Designing a minibinder for an Imm51 family immunity protein

The target is an Imm51 family immunity protein from Prevotella, or possibly one domain of it. The site spans a helix at the start of the chain and a group of strands with their neighboring loops.

Target sequence: MGNIFKAIKKRLSKRQRPSDGNGGLDVVEDSPYYPFSFLTNDRGEYVLALYADVEYKQDVFEDHELPGNGYDWEKLAKEYISRELPEADEQIGFDSEADMFYAYSEDENVLKQFIMGLKETCEDDDKLASLVENIDKEKICYD

The starting binder, 71 residues long: SDEEYHRLRKKHLKIFLKFFKERGGDPEKFPEKLRIFSVIFDVVYEYAKEKNLSEEEMEKIVRASMEEFIN

Modelled complex:
Amino acid sequence: MGNIFKAIKKRLSKRQRPSDGNGGLDVVEDSPYYPFSFLTNDRGEYVLALYADVEYKQDVFEDHELPGNGYDWEKLAKEYISRELPEADEQIGFDSEADMFYAYSEDENVLKQFIMGLKETCEDDDKLASLVENIDKEKICYD
Amino acid sequence: SDEEYHRLRKKHLKIFLKFFKERGGDPEKFPEKLRIFSVIFDVVYEYAKEKNLSEEEMEKIVRASMEEFIN
């Protein structure tokens, strides 16, 4: 434990270094996308993650008898893409689980366009409710 | 491999997210704590590969490191 903690502490004191090469998820731009995290992964892909226990917009999901989990967010994201950004359908992949929404793309700009549009939609109560109403509750996956 | 790294990082990201929520989940502190987690994971992954540690051993080290540095 001691040697590993020393190595961690040393790496933390190296401010401003992104992860070496493509060695891991890194914060690219955190603040504009909160509560979503915008990261990179070890393949040079960009990642958008949302932890379900943050409970972002949970009341809207509950009003529609949905748990508001990572699978619900993935369905909502796919509906948003279908309506507003259909050209991104083939460029954005998903790997969500019940406790975490997870989207990724090789194209930084596509993923940024996606999240900025999605957040704008989420901040418009009528648009968000419309998206949530179209989610098929029976497709909730509990893996 | 790259696939193994991605799988393990995703697994431990979920552990970090639960850890963060359990300690208040302050949104203003999330970006910095996530950055610290990222360093922890990369260092521990390199160490676990070098020492050929099991996933269970690696997880114990990641959790201990989060207690030390993110707490």

Every structure and binding effect described here is predicted by computation, not measured. Each design adds one mutation to the best design so far, and that mutation is carried forward only where stated. The starting binder has no reliable modelled position on the target.

1. Binder serine 38 to threonine alters the second helix, where no contacts can yet be assigned. Is this design better, worse or the same at binding? Prediction: about the same. Thr38 only grazes target Asp53, and the extra methyl group brings no evident benefit.

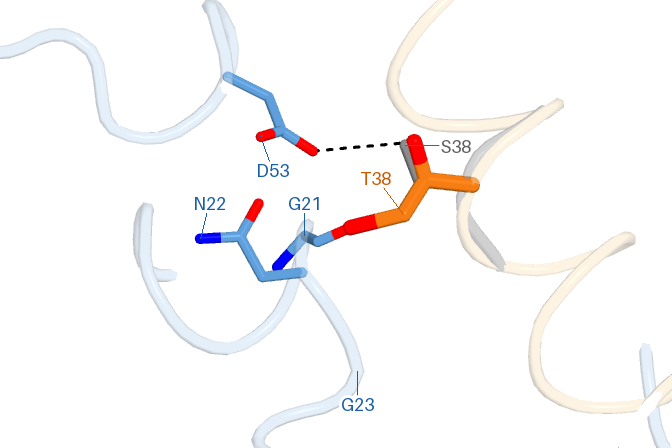
Serine 38 to threonine near target Gly21, Asn22, Gly23 and Asp53, with the old binder overlaid on the new pose, the old side chain gray, the new one orange and target residues blue. Throughout, dashed lines are the polar contacts of just the one model drawn; the text goes by what most predictions agree on, which may be fewer bonds.

2. Binder alanine 64 to phenylalanine enlarges a third-helix residue with no established partner. Does binding go up, go down or stay flat? Prediction: essentially flat. The ring rests against target Met1, but this hydrophobic contact seems insufficient to help.

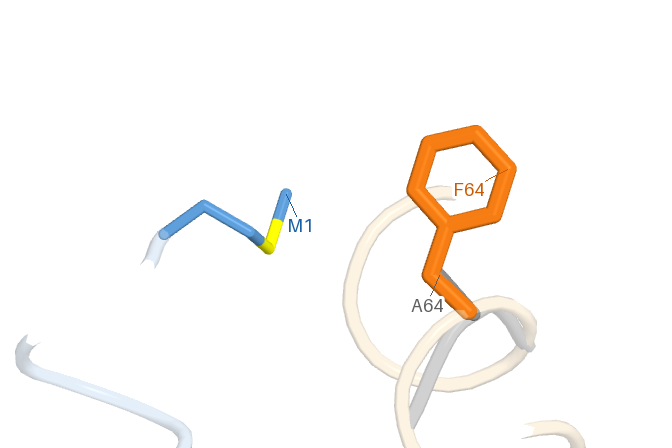
Alanine 64 to phenylalanine beside target Met1, with the old binder overlaid.

3. Binder leucine 17 to glycine removes a first-helix side chain whose contacts are also unknown. Stronger binder, weaker binder or no change? Prediction: no real change. The binder's placement remains uncertain, so we learn little about the leucine.

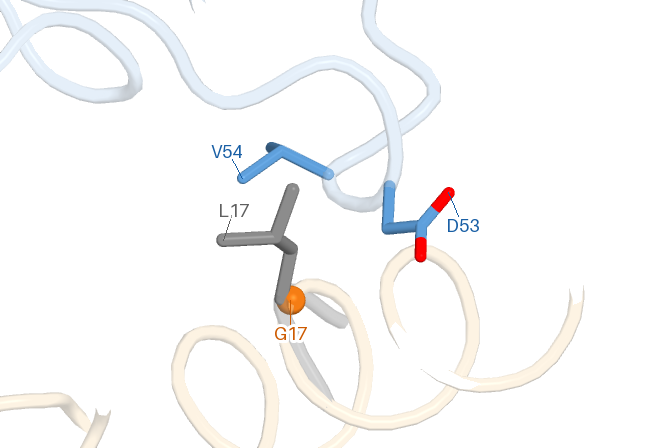
Leucine 17 to glycine near target Asp53 and Val54, with the old binder overlaid.

4. Binder lysine 21 to arginine exchanges positive side chains in the first helix, again with no known contacts. Does it outperform the best design so far? Prediction: yes, by a large margin, and the mutation is kept. Arg21 lies against target Asp53, and the binder now has a defined pose. Arginine's broad, charged tip may suit this acidic spot, though one contact hardly explains so large a gain.

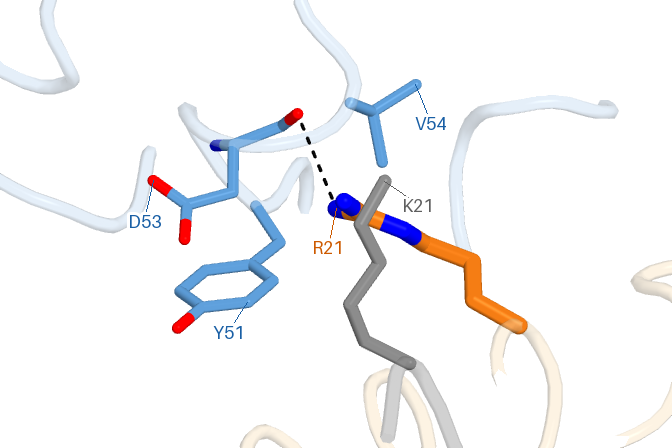
Lysine 21 to arginine with target Tyr51, Asp53 and Val54.

5. Binder Val43, in the second helix, nestles among target Ile4, Ala7, Ile8 and Arg11. Is valine 43 to alanine better, worse or the same? Prediction: much worse. Only the Arg11 contact remains, and the binder adopts a different pose. Alanine is probably too small to cover this hydrophobic face of the target helix.

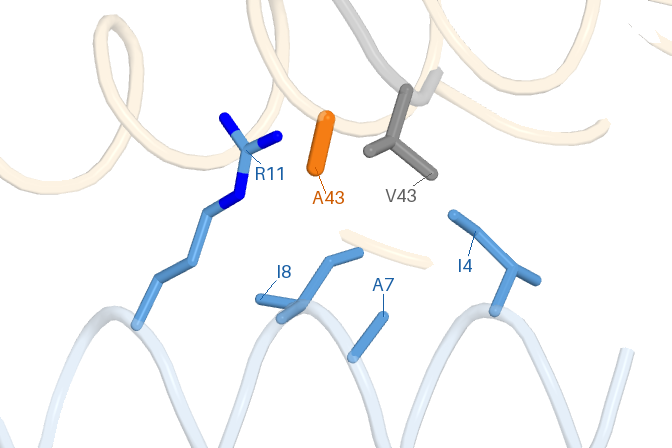
Valine 43 to alanine with target Ile4, Ala7, Ile8 and Arg11.

6. Binder Pro27, in the second helix, leans on target Tyr34. Does proline 27 to methionine send binding up, down or nowhere? Prediction: sharply down. Methionine finds no lasting partner, the binder shifts, and its Tyr5 loses target Asn41 and Arg43. Proline's rigid ring may both fit the tyrosine and shape the local backbone.

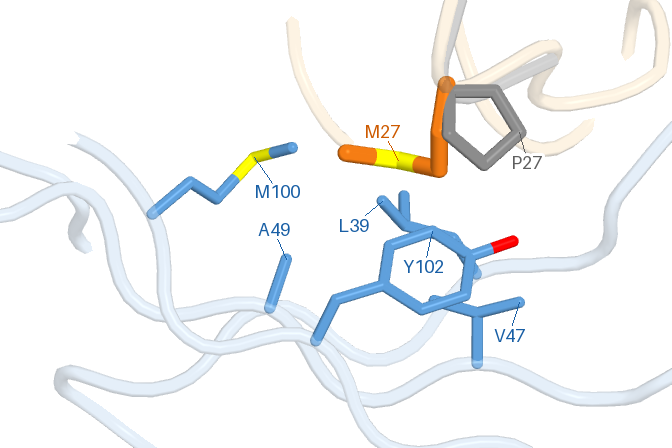
Proline 27 to methionine with target Leu39, Val47, Ala49, Met100 and Tyr102, with the old binder overlaid.

7. Binder Phe30, in the same helix, touches target Tyr34 and Ser37. Where does phenylalanine 30 to proline belong: stronger, weaker or unchanged? Prediction: far weaker. Both contacts vanish and the binder moves, with its Tyr5 and His6 finding target Asp42 and Arg43 respectively. Losing the aromatic surface could be responsible, as could proline's tendency to distort helices.

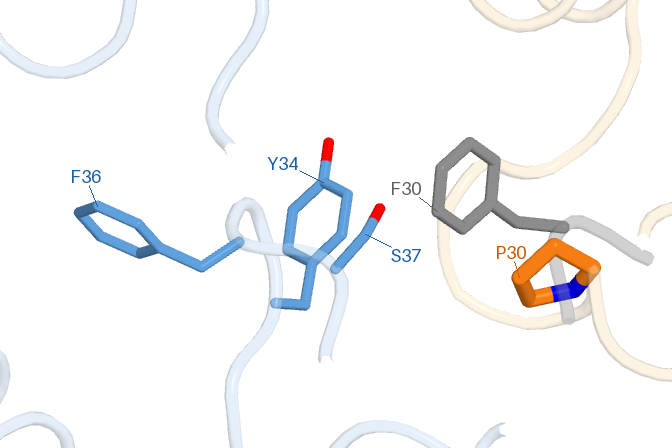
Phenylalanine 30 to proline with target Tyr34, Phe36 and Ser37.

8. Binder Glu46, in the second helix, forms a salt bridge with target Arg11. Does glutamate 46 to aspartate beat the best design so far? Prediction: no, they perform about alike. The shorter side chain loses the bridge, while binder Arg9 gains contact with target Val47, and binder Leu34 with target Phe38. Those contacts may compensate, or the negative charge may be enough.

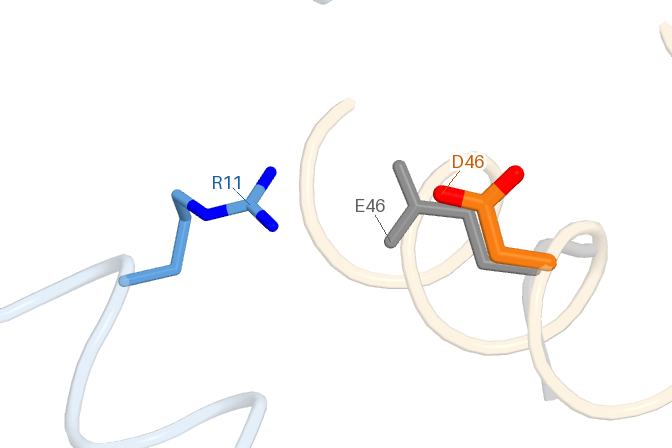
Glutamate 46 to aspartate with target Arg11.

9. Binder Glu68, in the third helix, lies against target Phe5. Is glutamate 68 to leucine better, worse or the same? Prediction: much worse. The binder no longer has a reliable placement. Leucine would seem a natural neighbor for phenylalanine, so the contacts do not explain this result.

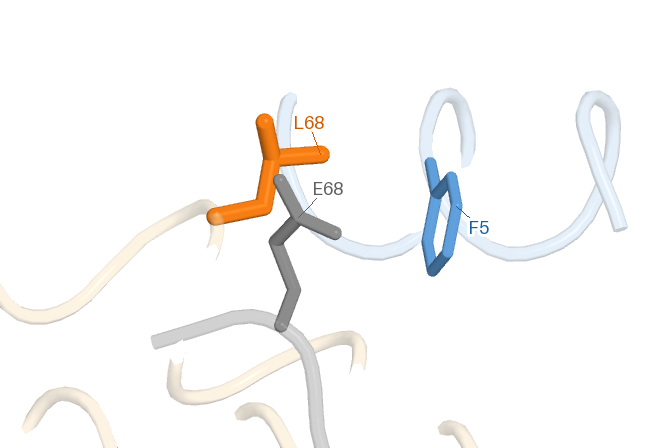
Glutamate 68 to leucine with target Phe5.

10. Binder glutamate 46 to glutamine puts a neutral amide in place of the acid that pairs with target Arg11. Is binding up, down or flat? Prediction: steeply down. Gln46 holds no steady contact, the pose shifts, and binder Lys14 loses its salt bridge to target Glu97. Since aspartate is tolerated without the Arg11 bridge, charge appears to matter more than length.

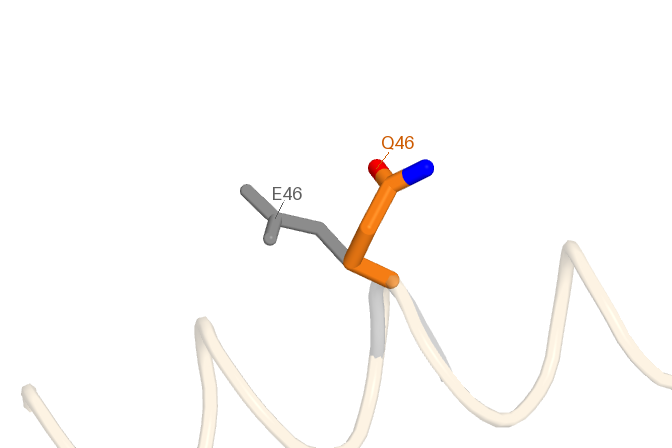
Glutamate 46 to glutamine, with the old binder overlaid and no target residue close enough to draw.

11. Binder Ser38 now hydrogen-bonds to the backbone of target Thr40. In this setting, is serine 38 to threonine stronger, weaker or unchanged? Prediction: much weaker. The bond disappears and the binder shifts, bringing its Arg35 to target Lys14 and Gln16. The added methyl may crowd the site, a cost that would not show earlier, without a settled pose.

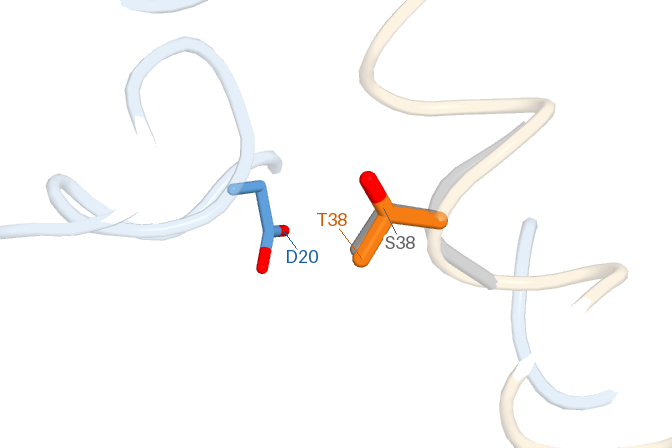
Serine 38 to threonine near target Asp20, with the old binder overlaid.

12. Binder valine 43 to threonine keeps the shape but adds polarity against target Ile4, Ala7, Ile8 and Arg11. Does it outperform the best design so far? Prediction: no, it falls far short. Thr43 hydrogen-bonds to Arg11 but loses Ile4, which meets binder Val44 in the shifted pose. Together with alanine, this suggests that the patch needs both bulk and hydrophobicity.

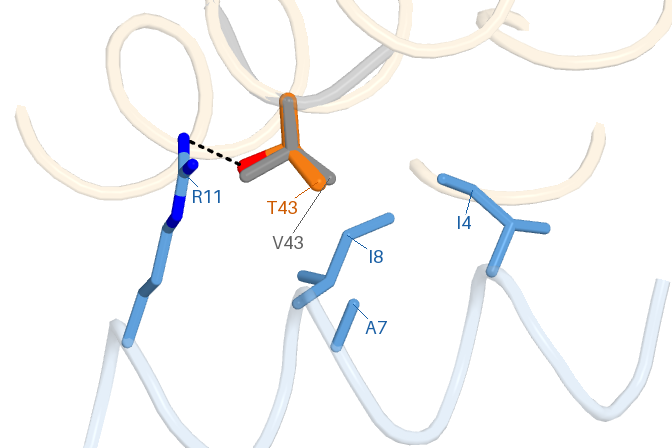
Valine 43 to threonine with target Ile4, Ala7, Ile8 and Arg11, with the old binder overlaid.

13. Binder Arg35, in the second helix, just brushes target Leu12, Arg15, Gln16 and Glu29. Is arginine 35 to methionine better, worse or the same? Prediction: far worse. Methionine makes no stable contact, and the binder slips, separating its Lys10 from target Glu97. The arginine's faint contacts do not account for such a loss.

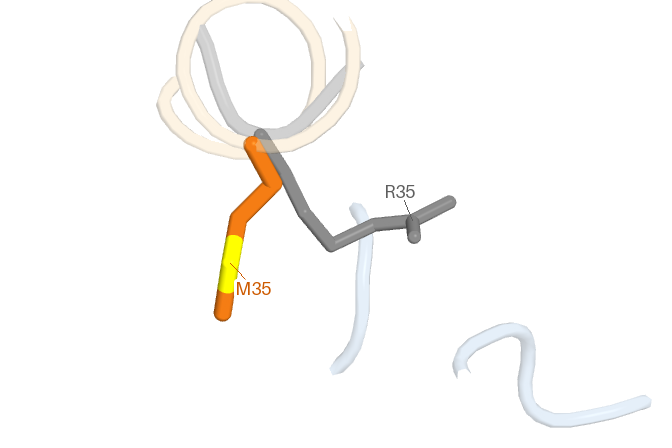
Arginine 35 to methionine, with the old binder overlaid and no target residue close enough to draw.

14. Binder Leu13, in the first helix, sits against target Ser37, Leu39 and Met100. With leucine 13 to phenylalanine, is binding up, down or flat? Prediction: strongly down. Phe13 keeps none of these contacts, and the displaced binder also loses the hold of its Phe30 on target Ser37. The ring is probably too bulky for this space.

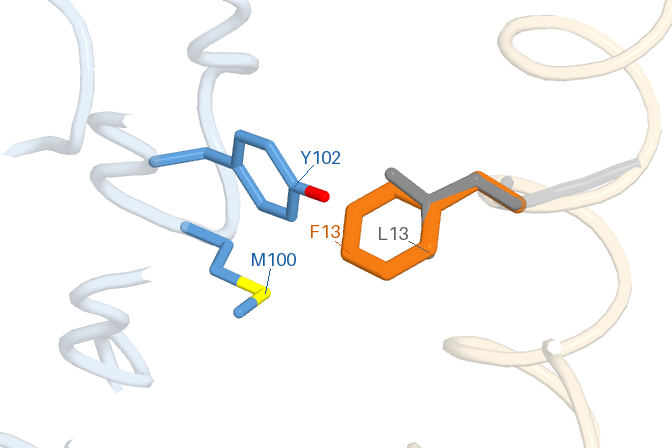
Leucine 13 to phenylalanine with target Met100 and Tyr102, with the old binder overlaid.

15. Binder glutamate 46 to methionine makes the partner of target Arg11 nonpolar. Stronger, weaker or unchanged? Prediction: far weaker. Met46 has no steady partner, the pose moves, and binder Lys10 loses its salt bridge to target Asp95. Both neutral replacements fare badly, which supports a role for negative charge.

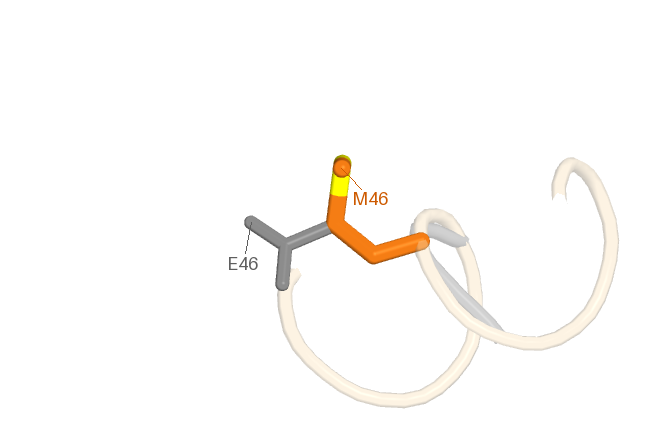
Glutamate 46 to methionine, with the old binder overlaid and no target residue close enough to draw.

16. Binder Lys18, in the first helix, rests on target Tyr51. Does lysine 18 to alanine outperform the best design so far? Prediction: no, it does much worse. Alanine loses that contact, and binder Tyr5, Lys10 and Phe30 each lose an interaction too. Lysine's long chain, or its charge near the target's acidic residues, may help steady this helix.

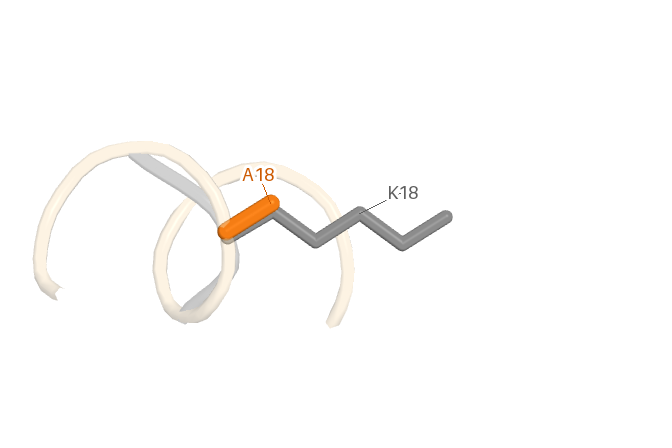
Lysine 18 to alanine, with the old binder overlaid and no target residue close enough to draw.

17. Binder Arg9, in the first helix, lightly touches target Leu39, Thr40, Asn41, Glu45, Val47 and Tyr102. Is arginine 9 to glutamine better, worse or the same? Prediction: better, and the mutation is kept. Gln9 hydrogen-bonds to Tyr102, so a shorter, neutral side chain may fit these strands more precisely. Binder Leu34 gains target Phe38, and binder Tyr5 and Asp42 settle against target Asn41. The hydrogen bonds from binder Tyr5 to Asn41 and from binder Ser38 to Thr40 are lost, so neither seems essential.

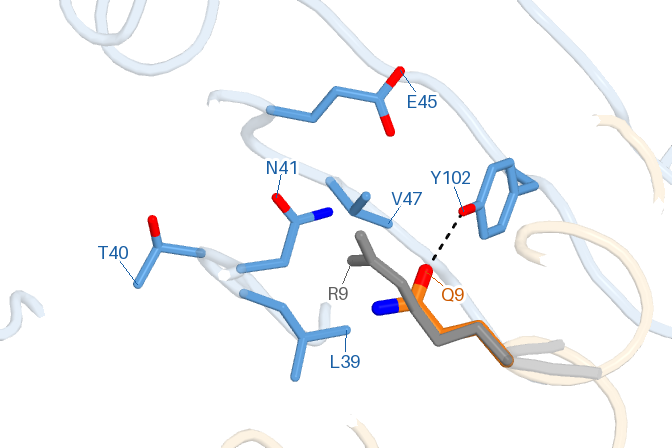
Arginine 9 to glutamine with target Leu39, Thr40, Asn41, Glu45, Val47 and Tyr102.

The best design overall combines lysine 21 to arginine with arginine 9 to glutamine. It has a confidently modelled interface and is predicted to bind far better than the start.

Final sequence: SDEEYHRLQKKHLKIFLKFFRERGGDPEKFPEKLRIFSVIFDVVYEYAKEKNLSEEEMEKIVRASMEEFIN

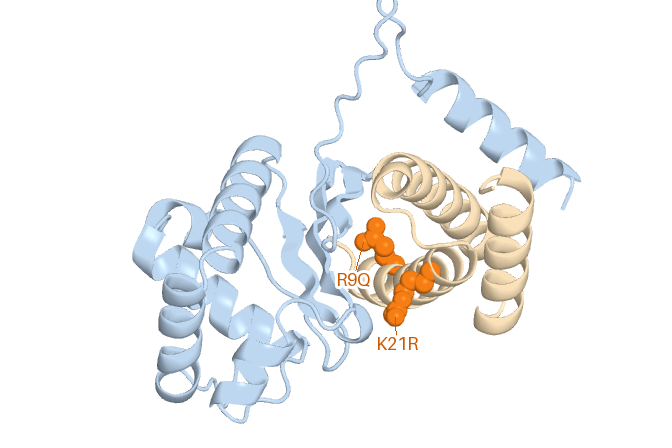
The final complex, with the target pale blue, the binder pale orange and the side chains that differ from the start as orange spheres.

What does this target want from a binder? Against its first helix, the predictions favor hydrophobic cover: binder Val43 on target Ile4, Ala7, Ile8 and Arg11, supported by binder Ile36, Val39, Ile40, Tyr47, Ile61 and Phe69. They also favor an acidic side chain at binder position 46, near target Arg11.

Across the strands and loops, they favor binder Leu13 against target Ser37 and Met100, binder Pro27 and Phe30 against target Tyr34, and binder Gln9 bonded to target Tyr102. Binder Lys10 and Lys14, though never varied, supply positive charge for target Asp95, Glu97 and Asp99. Binder Arg21 gives the largest predicted gain and is worth keeping, as are Lys18, Arg35, Ser38 and Glu68, although of these only Glu68 shows a steady contact in the final model.

The predictions argue against shrinking binder position 43 or making it polar, neutralizing 46, adding bulk at 13 or 38, and replacing the rings at 27 and 30.